# Nanobody variants against a Streptomyces gas vesicle protein

The target is a gas vesicle protein from Streptomyces, or possibly one domain of it: MGHDRRRNAAVRTAAVALAARLAELTGIAPRITDEPHAVRIEADVTDAALRRWTELLAVLERGTDYGVTNAPSGQVAWMRIESPRRGPRL

The starting nanobody, numbered sequentially along its chain, is: EVQLVESGGGLVQPGGSLTLSCAASGFSISLFNMAWYRQAPGKKRELVAGISIGGRTVYMDSVKGRFTISRDNAKNSVYLQMNSLRAEDTAVYYCAAFKESPDDYDELIDYWGQGTLVTVSS

Here is the predicted structure of the unmutated complex.
């Protein structure tokens, strides 16, 4: 918990803000998942999100990488925000 | 009159390729985000690929690396190159355009084509 969480702390703060925007656009709270060098956010592609397409894509474009996947609930938009791997003076 | 007209669908064997085209008339796609959706029988319409006004793309994971969305604003057209086709890609494919109106900032404008059928035979 501690070491990977510390690496992702700044990125996770940014991810929480982006997740709040995705929740507003989709009407459903997204899921945030820690990865070794990134934070992943997953948001359901609801009818509300389709009506605000330009805003949805603008948020997804802030990620390092992003896409759409299938889940039991339907299509899910995802984005990854990579941690800065380089500390000062690596 | 605003129209989006898809073409390029057809019957193809697994592993084959198709290029879908969407020609827009009555408006300029340069002011729109564009997307391809698909709907298989008995399933919900799902986003396949999108391309923003600025050219940034998004793909459904199952098509990433196999499908490429592109836009040619000068030809007022959007395309979907589909490679390595699978039976699961069988669907009606729809072109879509999304933009808020410049004259009414509260309104999101969306247009849909009638669809083109892609059948990947097993």
């Amino acid at each position: 918990m501690g070491h990977d969480r510390r690496r992702n702390a700044a990125v996770r703060t940014a991810a929480v803000a982006l997740a709040a925007r995705l929740a507003e656009l989709t009407g459903i709270a997204p899921r945030i998942t820690d990865e070794p060098h990134a934070v992943r956010i997953e948001a359901d592609v609801t009818d509300a999100a389709l009506r605000r397409w330009t805003e949805l894509l603008a948020v997804l474009e802030r990620g390092t990488d992003y896409g759409v996947t299938n889940a039991p609930s339907g299509q899910v938009a995802w984005m990854r925000i990579e941690s800065p791997r380089r500390g000062p003076r690596l | 009159e605003v129209q989006l007209v898809e073409s390029g669908g057809g019957l193809v064997q697994p592993g084959g390729s198709l290029t879908l085209s969407c020609a827009a008339s009555g408006f300029s796609i340069s002011l729109f985000n564009m997307a391809w959706y698909r709907q298989a029988p008995g399933k919900k319409r799902e986003l396949v690929a999108g391309i923003s006004i600025g050219g940034r793309t998004v793909y459904m994971d199952s098509v990433k690396g196999r499908f490429t969305i592109s836009r040619d604003n000068a030809k007022n057209s959007v395309y979907l190159q589909m490679n390595s086709l699978r039976a699961e890609d069988t669907a009606v494919y729809y072109c879509a355009a999304f933009k808020e109106s410049p004259d009414d900032y509260d309104e999101l404008i969306d247009y849909w084509g009638q669809g083109t059928l892609v059948t990947v035979s097993s």

All structures and outcomes here come from comparing predicted complexes, and none is measured.

1. The first candidate, V58Q in CDR2, scores below the starting design. Val58 sits against target Trp53, Leu57, Tyr66 and Gly67, a largely nonpolar patch where a helix meets a strand. The glutamine variant cannot be placed reliably on the target, plausibly because an amide is costly to bury there. The start remains the working design.

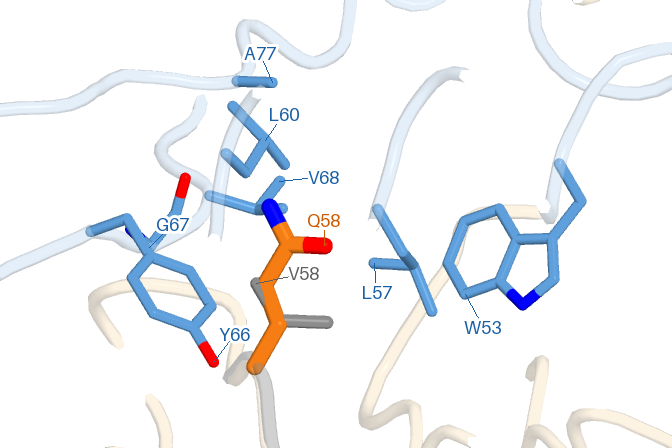
V58Q is overlaid on the earlier pose, with the old side chain gray, the new one orange and target residues, including Trp53, Leu57 and Tyr66, blue. Each close-up shows one of several predicted models, with close polar atoms joined by dashes; the description keeps to bonds found in a majority of the models.

2. R56N and V58H together come out behind in the prediction. Arg56 forms a salt bridge with target Glu61, which asparagine cannot do, and histidine brings a larger, more polar group to the valine's patch. Either could hurt, and the model offers no dependable arrangement to inspect.

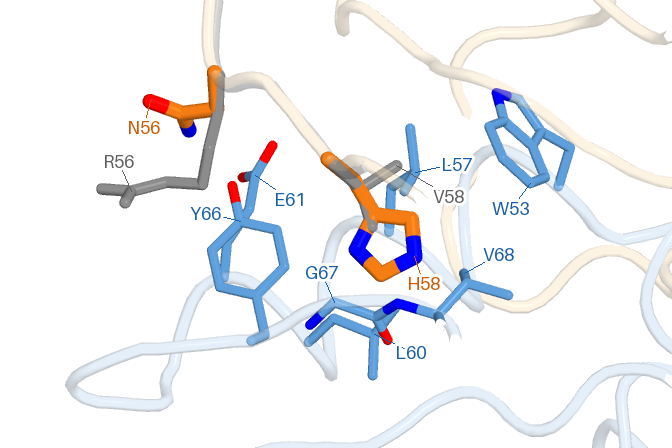
R56N and V58H are overlaid on the earlier pose near target Trp53, Leu57, Glu61 and Tyr66.

3. S52N, also in CDR2, scores level with the working design and is not kept. Ser52 only grazes target Leu57, whereas asparagine rests against it. Meanwhile binder Leu47 and Val58 lose contact with target Trp53, and binder Asp61 loses its hydrogen bond to target Thr69, so the changes may cancel.

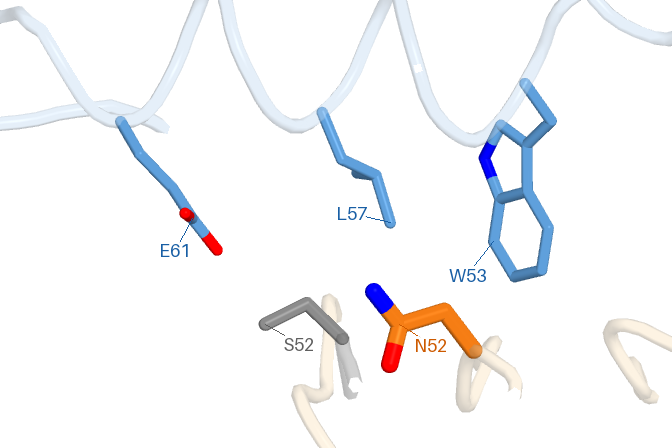
S52N is shown with target Trp53, Leu57 and Glu61.

4. R56K leaves the prediction essentially unchanged. Lysine preserves the salt bridge to target Glu61 and leans on target Leu57, although binder Leu47 and Asp61 give up the same contacts as in the previous candidate. Either long, positive side chain seems to serve, and arginine stays.

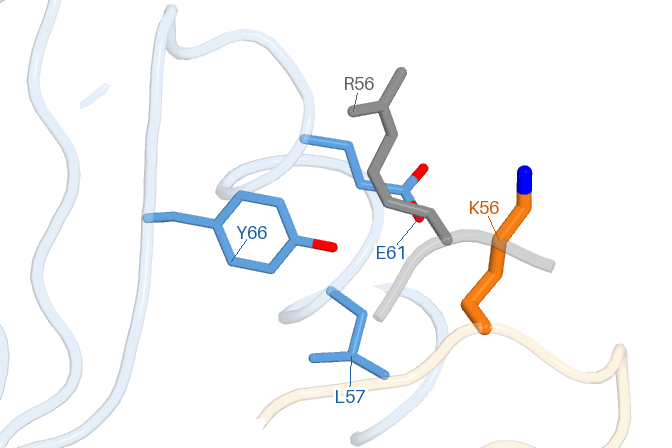
R56K is shown with target Leu57, Glu61 and Tyr66.

5. D104P, in CDR3, brings a large predicted gain. Asp104 has no consistent partner on the target, but the backbone of Pro104 accepts a hydrogen bond from target Arg51, and the backbones of binder Asp103 and Asp106 now bond to that arginine too. Proline restricts the main chain, so it may hold the loop in a shape that presents several carbonyls to Arg51. This candidate becomes the working design.

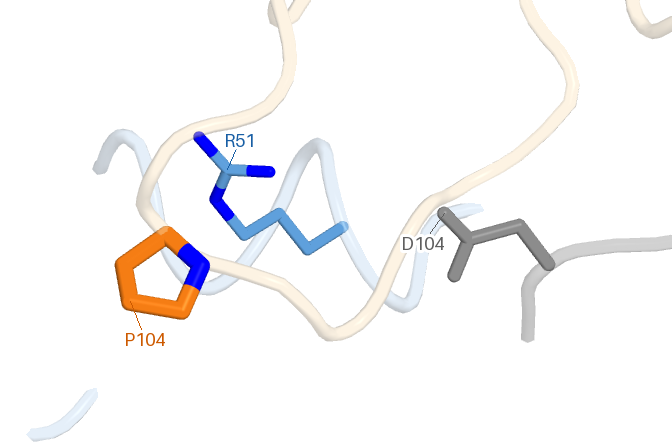
D104P is shown beside target Arg51, with the old binder overlaid on the new pose.

6. T57V, in CDR2, is probably a predicted loss and is set aside. Both residues make the same backbone hydrogen bond to target Tyr66. The edit replaces a hydroxyl with a methyl group, but the contacts do not show why that should matter.

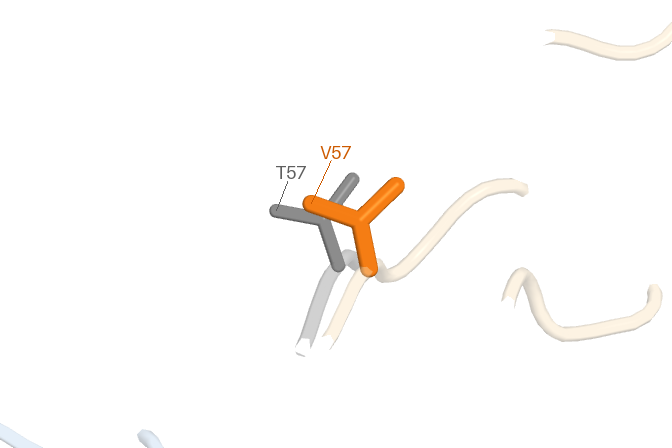
T57V is shown with no target residue near enough to draw.

7. F98Y, in CDR3, scores far below the working design. Phe98 lies against target Trp53, and tyrosine keeps that contact while adding a hydrogen bond to it. The hydroxyl may cost more in lost hydration or strained geometry than its new bond repays.

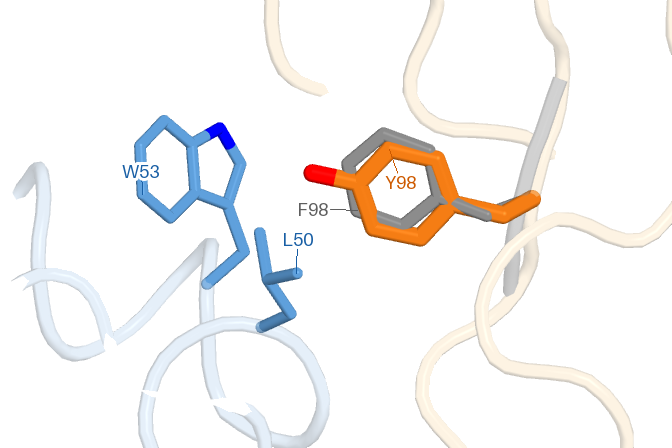
F98Y is shown with target Leu50 and Trp53.

8. The CDR3 pair E100D and S101G is predicted to stabilize the complex. Glu100 lies along target Arg51 through Thr54, hydrogen bonding to the backbone and side chain of Thr54. The shorter aspartate touches less of this stretch, but keeps those bonds and adds one to the backbone of target Trp53. Gly101 bonds main chain to main chain with target Arg51, while binder Asp103 loses its bond to that residue. This comparison cannot divide the credit, and both edits enter the working design.

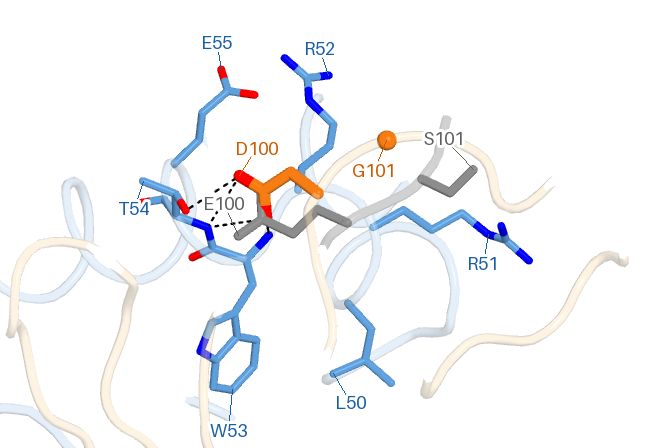
E100D and S101G are shown along target Leu50 through Glu55.

9. R56N with E107R makes no appreciable difference to the prediction, and neither is kept. Asn56 trades the salt bridge with target Glu61 for a hydrogen bond, still touching target Leu57 but no longer Ala58. In CDR3, residue 107 only brushes target Arg51 with either charge, and binder Leu108 loses its contact there. The salt bridge appears dispensable, which casts suspicion on V58H in candidate 2.

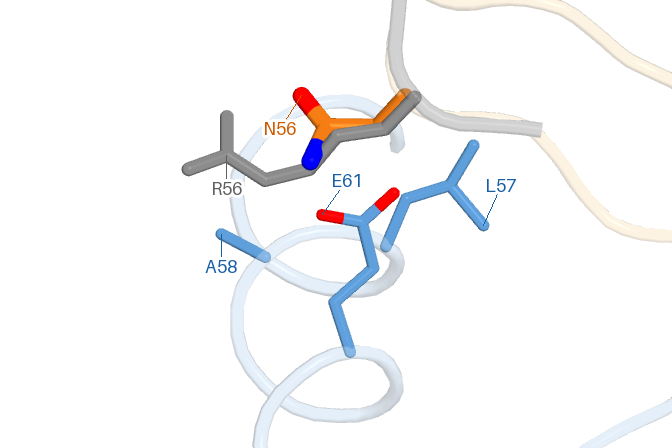
R56N is shown with target Leu57, Ala58 and Glu61.

10. Combining S52N and Y59V in CDR2 gives a large predicted loss, and the model finds no convincing placement. In the working design, Ser52 skims target Leu57 and Tyr59 pairs its backbone with that of target Val68. Since S52N alone is neutral in the starting design, Y59V is the likelier cause. Valine could make the same backbone bond, so perhaps the tyrosine ring supports the binder's own strand.

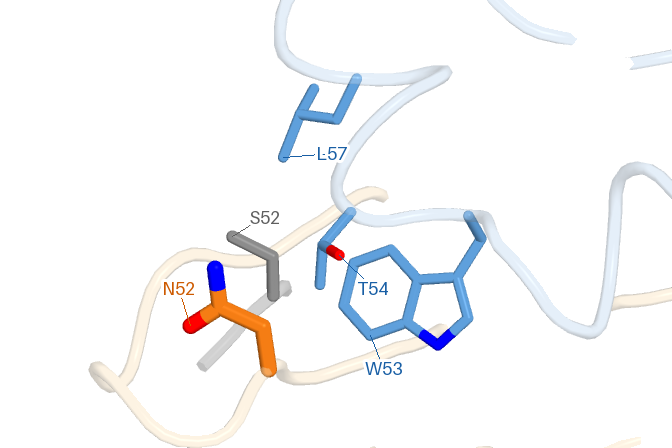
S52N is shown with target Trp53, Thr54 and Leu57.

11. D100N is predicted to destabilize the complex severely. Asp100 hydrogen bonds to the backbone of target Trp53 and Thr54 and to the Thr54 hydroxyl, while the asparagine variant has no trustworthy binding geometry. The two side chains are nearly the same size, which points to charge and bonding pattern. A carboxylate suits the exposed backbone NH groups at the start of a helix, and a neutral amide is likely a poorer partner.

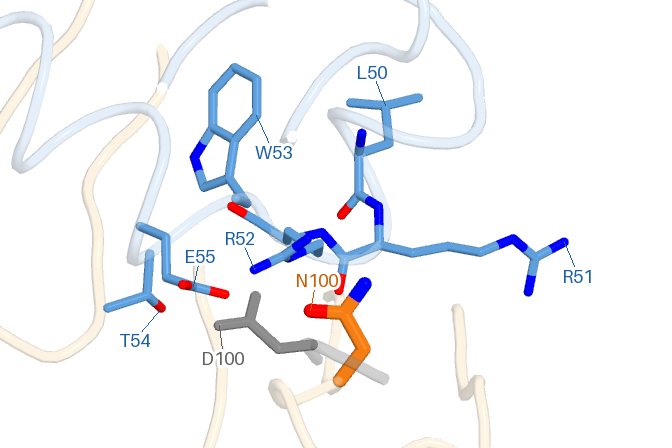
D100N is overlaid on the earlier pose along target Leu50 through Glu55.

12. P102Q, in CDR3, roughly ties with the working design and is not adopted. Pro102 hardly reaches target Arg51, and glutamine finds no lasting partner. In the framework, Leu47 gains contact with target Val68 but loses its backbone bond to target Gln75, and binder Glu46 loses its bond to target Asn70. This loop position does not seem to need proline.

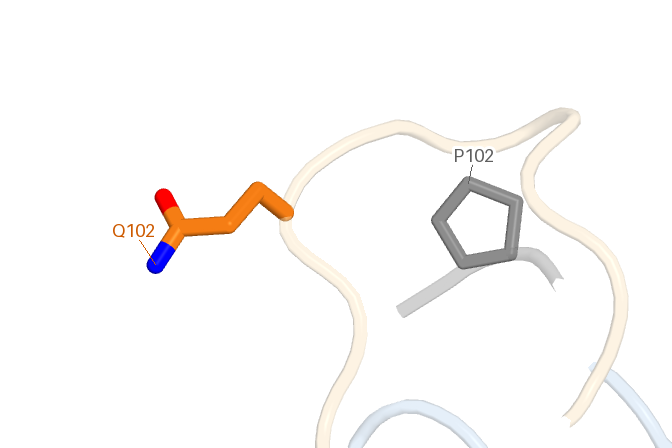
P102Q is shown with the old binder overlaid on the new pose and no target residue in range.

13. F98Y, now made alongside Asp100 and Gly101, comes out far behind in the prediction. This time the model cannot settle on a complex, so the fate of the ring's contact with target Trp53 is unclear. The nearby loop edits evidently do not make the hydroxyl acceptable.

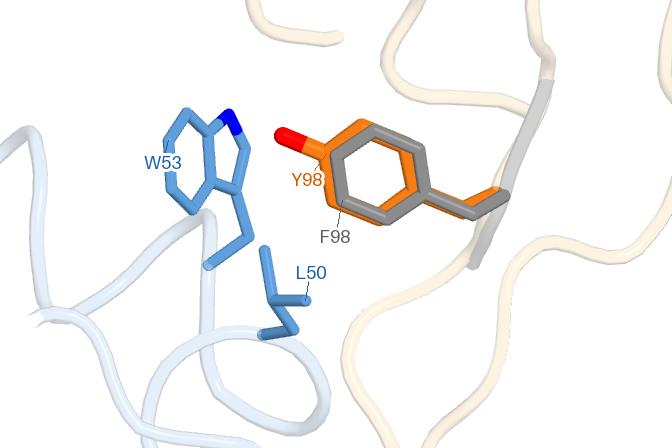
F98Y is overlaid on the earlier pose near target Leu50 and Trp53.

14. D106Q and L108D, both in CDR3, score about the same as the working design and are left out. Residue 106 is marginal to target Arg51 before and after. Leu108 rests on target Leu50 and Arg51, whereas aspartate touches target Leu50 and Asp47. The like charge of Asp47 is tolerated in this pair, perhaps because solvent screens it or because D106Q removes another negative charge.

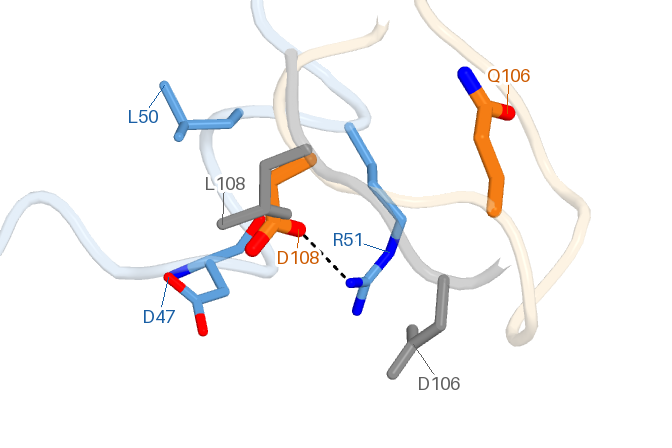
D106Q and L108D are shown with target Asp47, Leu50 and Arg51.

15. V58I with F98Y scores far below the working design. Ile58 keeps most of the valine's neighbours but exchanges target Trp53 for Val68. Tyr98 touches and hydrogen bonds to target Trp53, and binder Asp100 gains contact with target Arg51. F98Y alone produces a large predicted loss, so the isoleucine's own effect cannot be read.

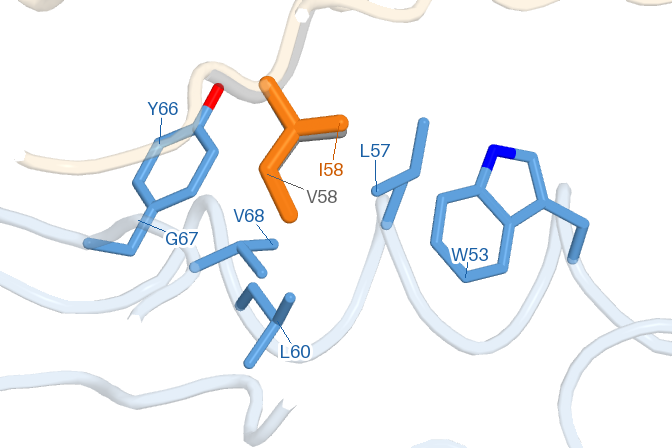
V58I is shown with target Trp53, Leu57, Tyr66 and Val68.

16. N33L in CDR1, paired with E107T, is a large predicted loss, and the binder's position becomes uncertain. Asn33 lies against target Trp53 and hydrogen bonds to target Thr54, which a leucine side chain cannot do. Glu107 scarcely meets target Arg51 and tolerates arginine in candidate 9, so N33L is the stronger suspect, though it is not tested alone.

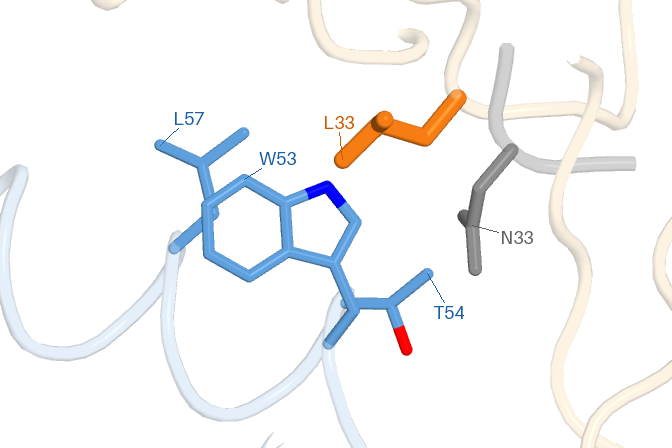
N33L is shown with target Trp53, Thr54 and Leu57.

17. G101S, restoring the original serine, comes out ahead in the prediction and joins the working design. The main-chain bond to target Arg51 persists, binder Asp103 regains its backbone bond to that residue, and binder Asp100 now touches it too, although Asn33 of the binder loses its bond to target Thr54. Serine is less flexible than glycine and may steady the loop. Since only E100D now remains from candidate 8, that earlier gain can be credited to the aspartate.

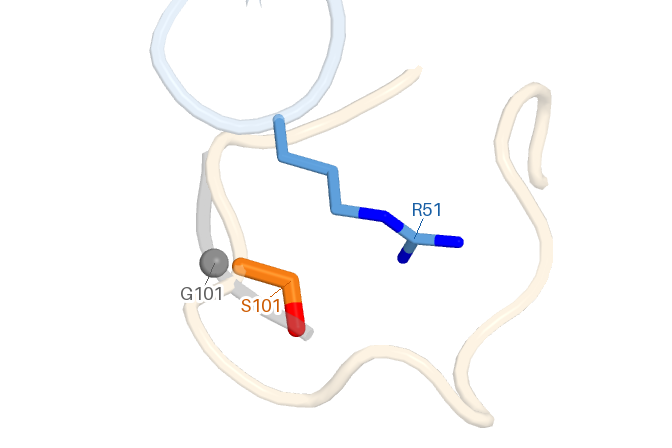
G101S is shown beside target Arg51.

18. N33S is predicted to destabilize the complex strongly. Serine still touches target Trp53 and adds a hydrogen bond to target Thr54, while binder Leu47 and Ser52 pick up contacts with target Val68 and Thr54, respectively. However, binder Phe98 comes away from target Trp53, and binder Asp100 from target Arg51 and Arg52. Asparagine may therefore matter for how it seats CDR3.

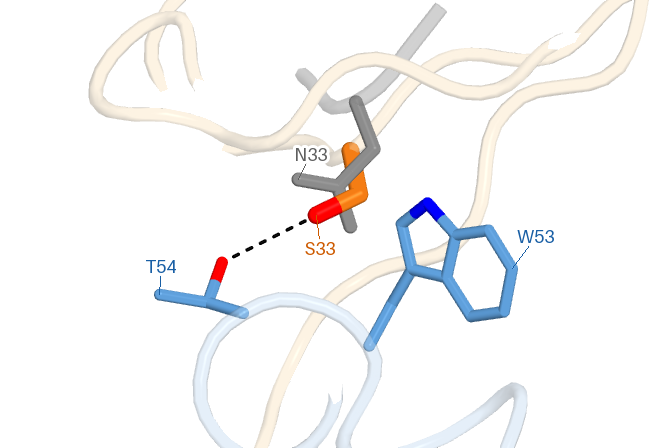
N33S is shown with target Trp53 and Thr54.

The best design is candidate 17, which carries E100D and D104P and scores far above the start, with a confidently predicted interface: EVQLVESGGGLVQPGGSLTLSCAASGFSISLFNMAWYRQAPGKKRELVAGISIGGRTVYMDSVKGRFTISRDNAKNSVYLQMNSLRAEDTAVYYCAAFKDSPDPYDELIDYWGQGTLVTVSS

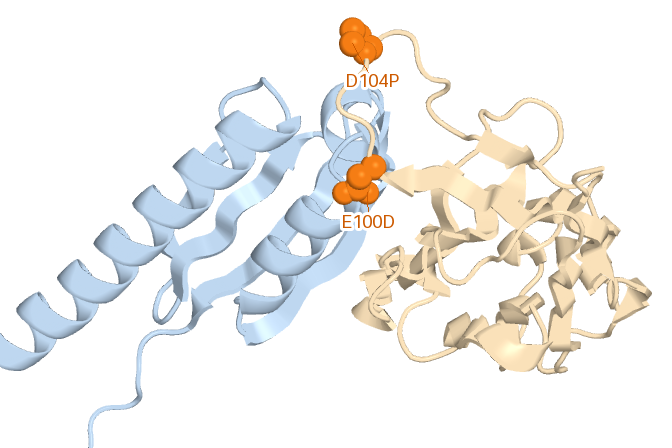
The final complex is shown with the target pale blue, the binder pale orange and the E100D and D104P side chains as orange spheres.

The predictions favor a binder whose CDR3 fits around target Arg51 and the start of the following helix. That calls for a short, negative side chain at binder position 100, serine over glycine at 101 and proline at 104, with the loop's backbone supplying hydrogen bonds to Arg51. Around target Trp53, they favor the binder's Asn33, the plain aromatic ring of Phe98 and the small, nonpolar Val58. Binder Thr57, Tyr59, Asp61 and Lys64 hold the target strand from Asp65 to Thr69 through hydrogen bonds and a salt bridge, and are best retained.

Binder positions 52, 56, 102 and 106 to 108 each accept some change without predicted benefit. The edits to avoid are F98Y, D100N, N33S and V58Q, probably T57V, and, on the weaker evidence of paired edits, V58H, Y59V and N33L. An added hydrogen bond is not enough to favor an edit here, as both Tyr98 and Ser33 make one and still score far below the residues they replace.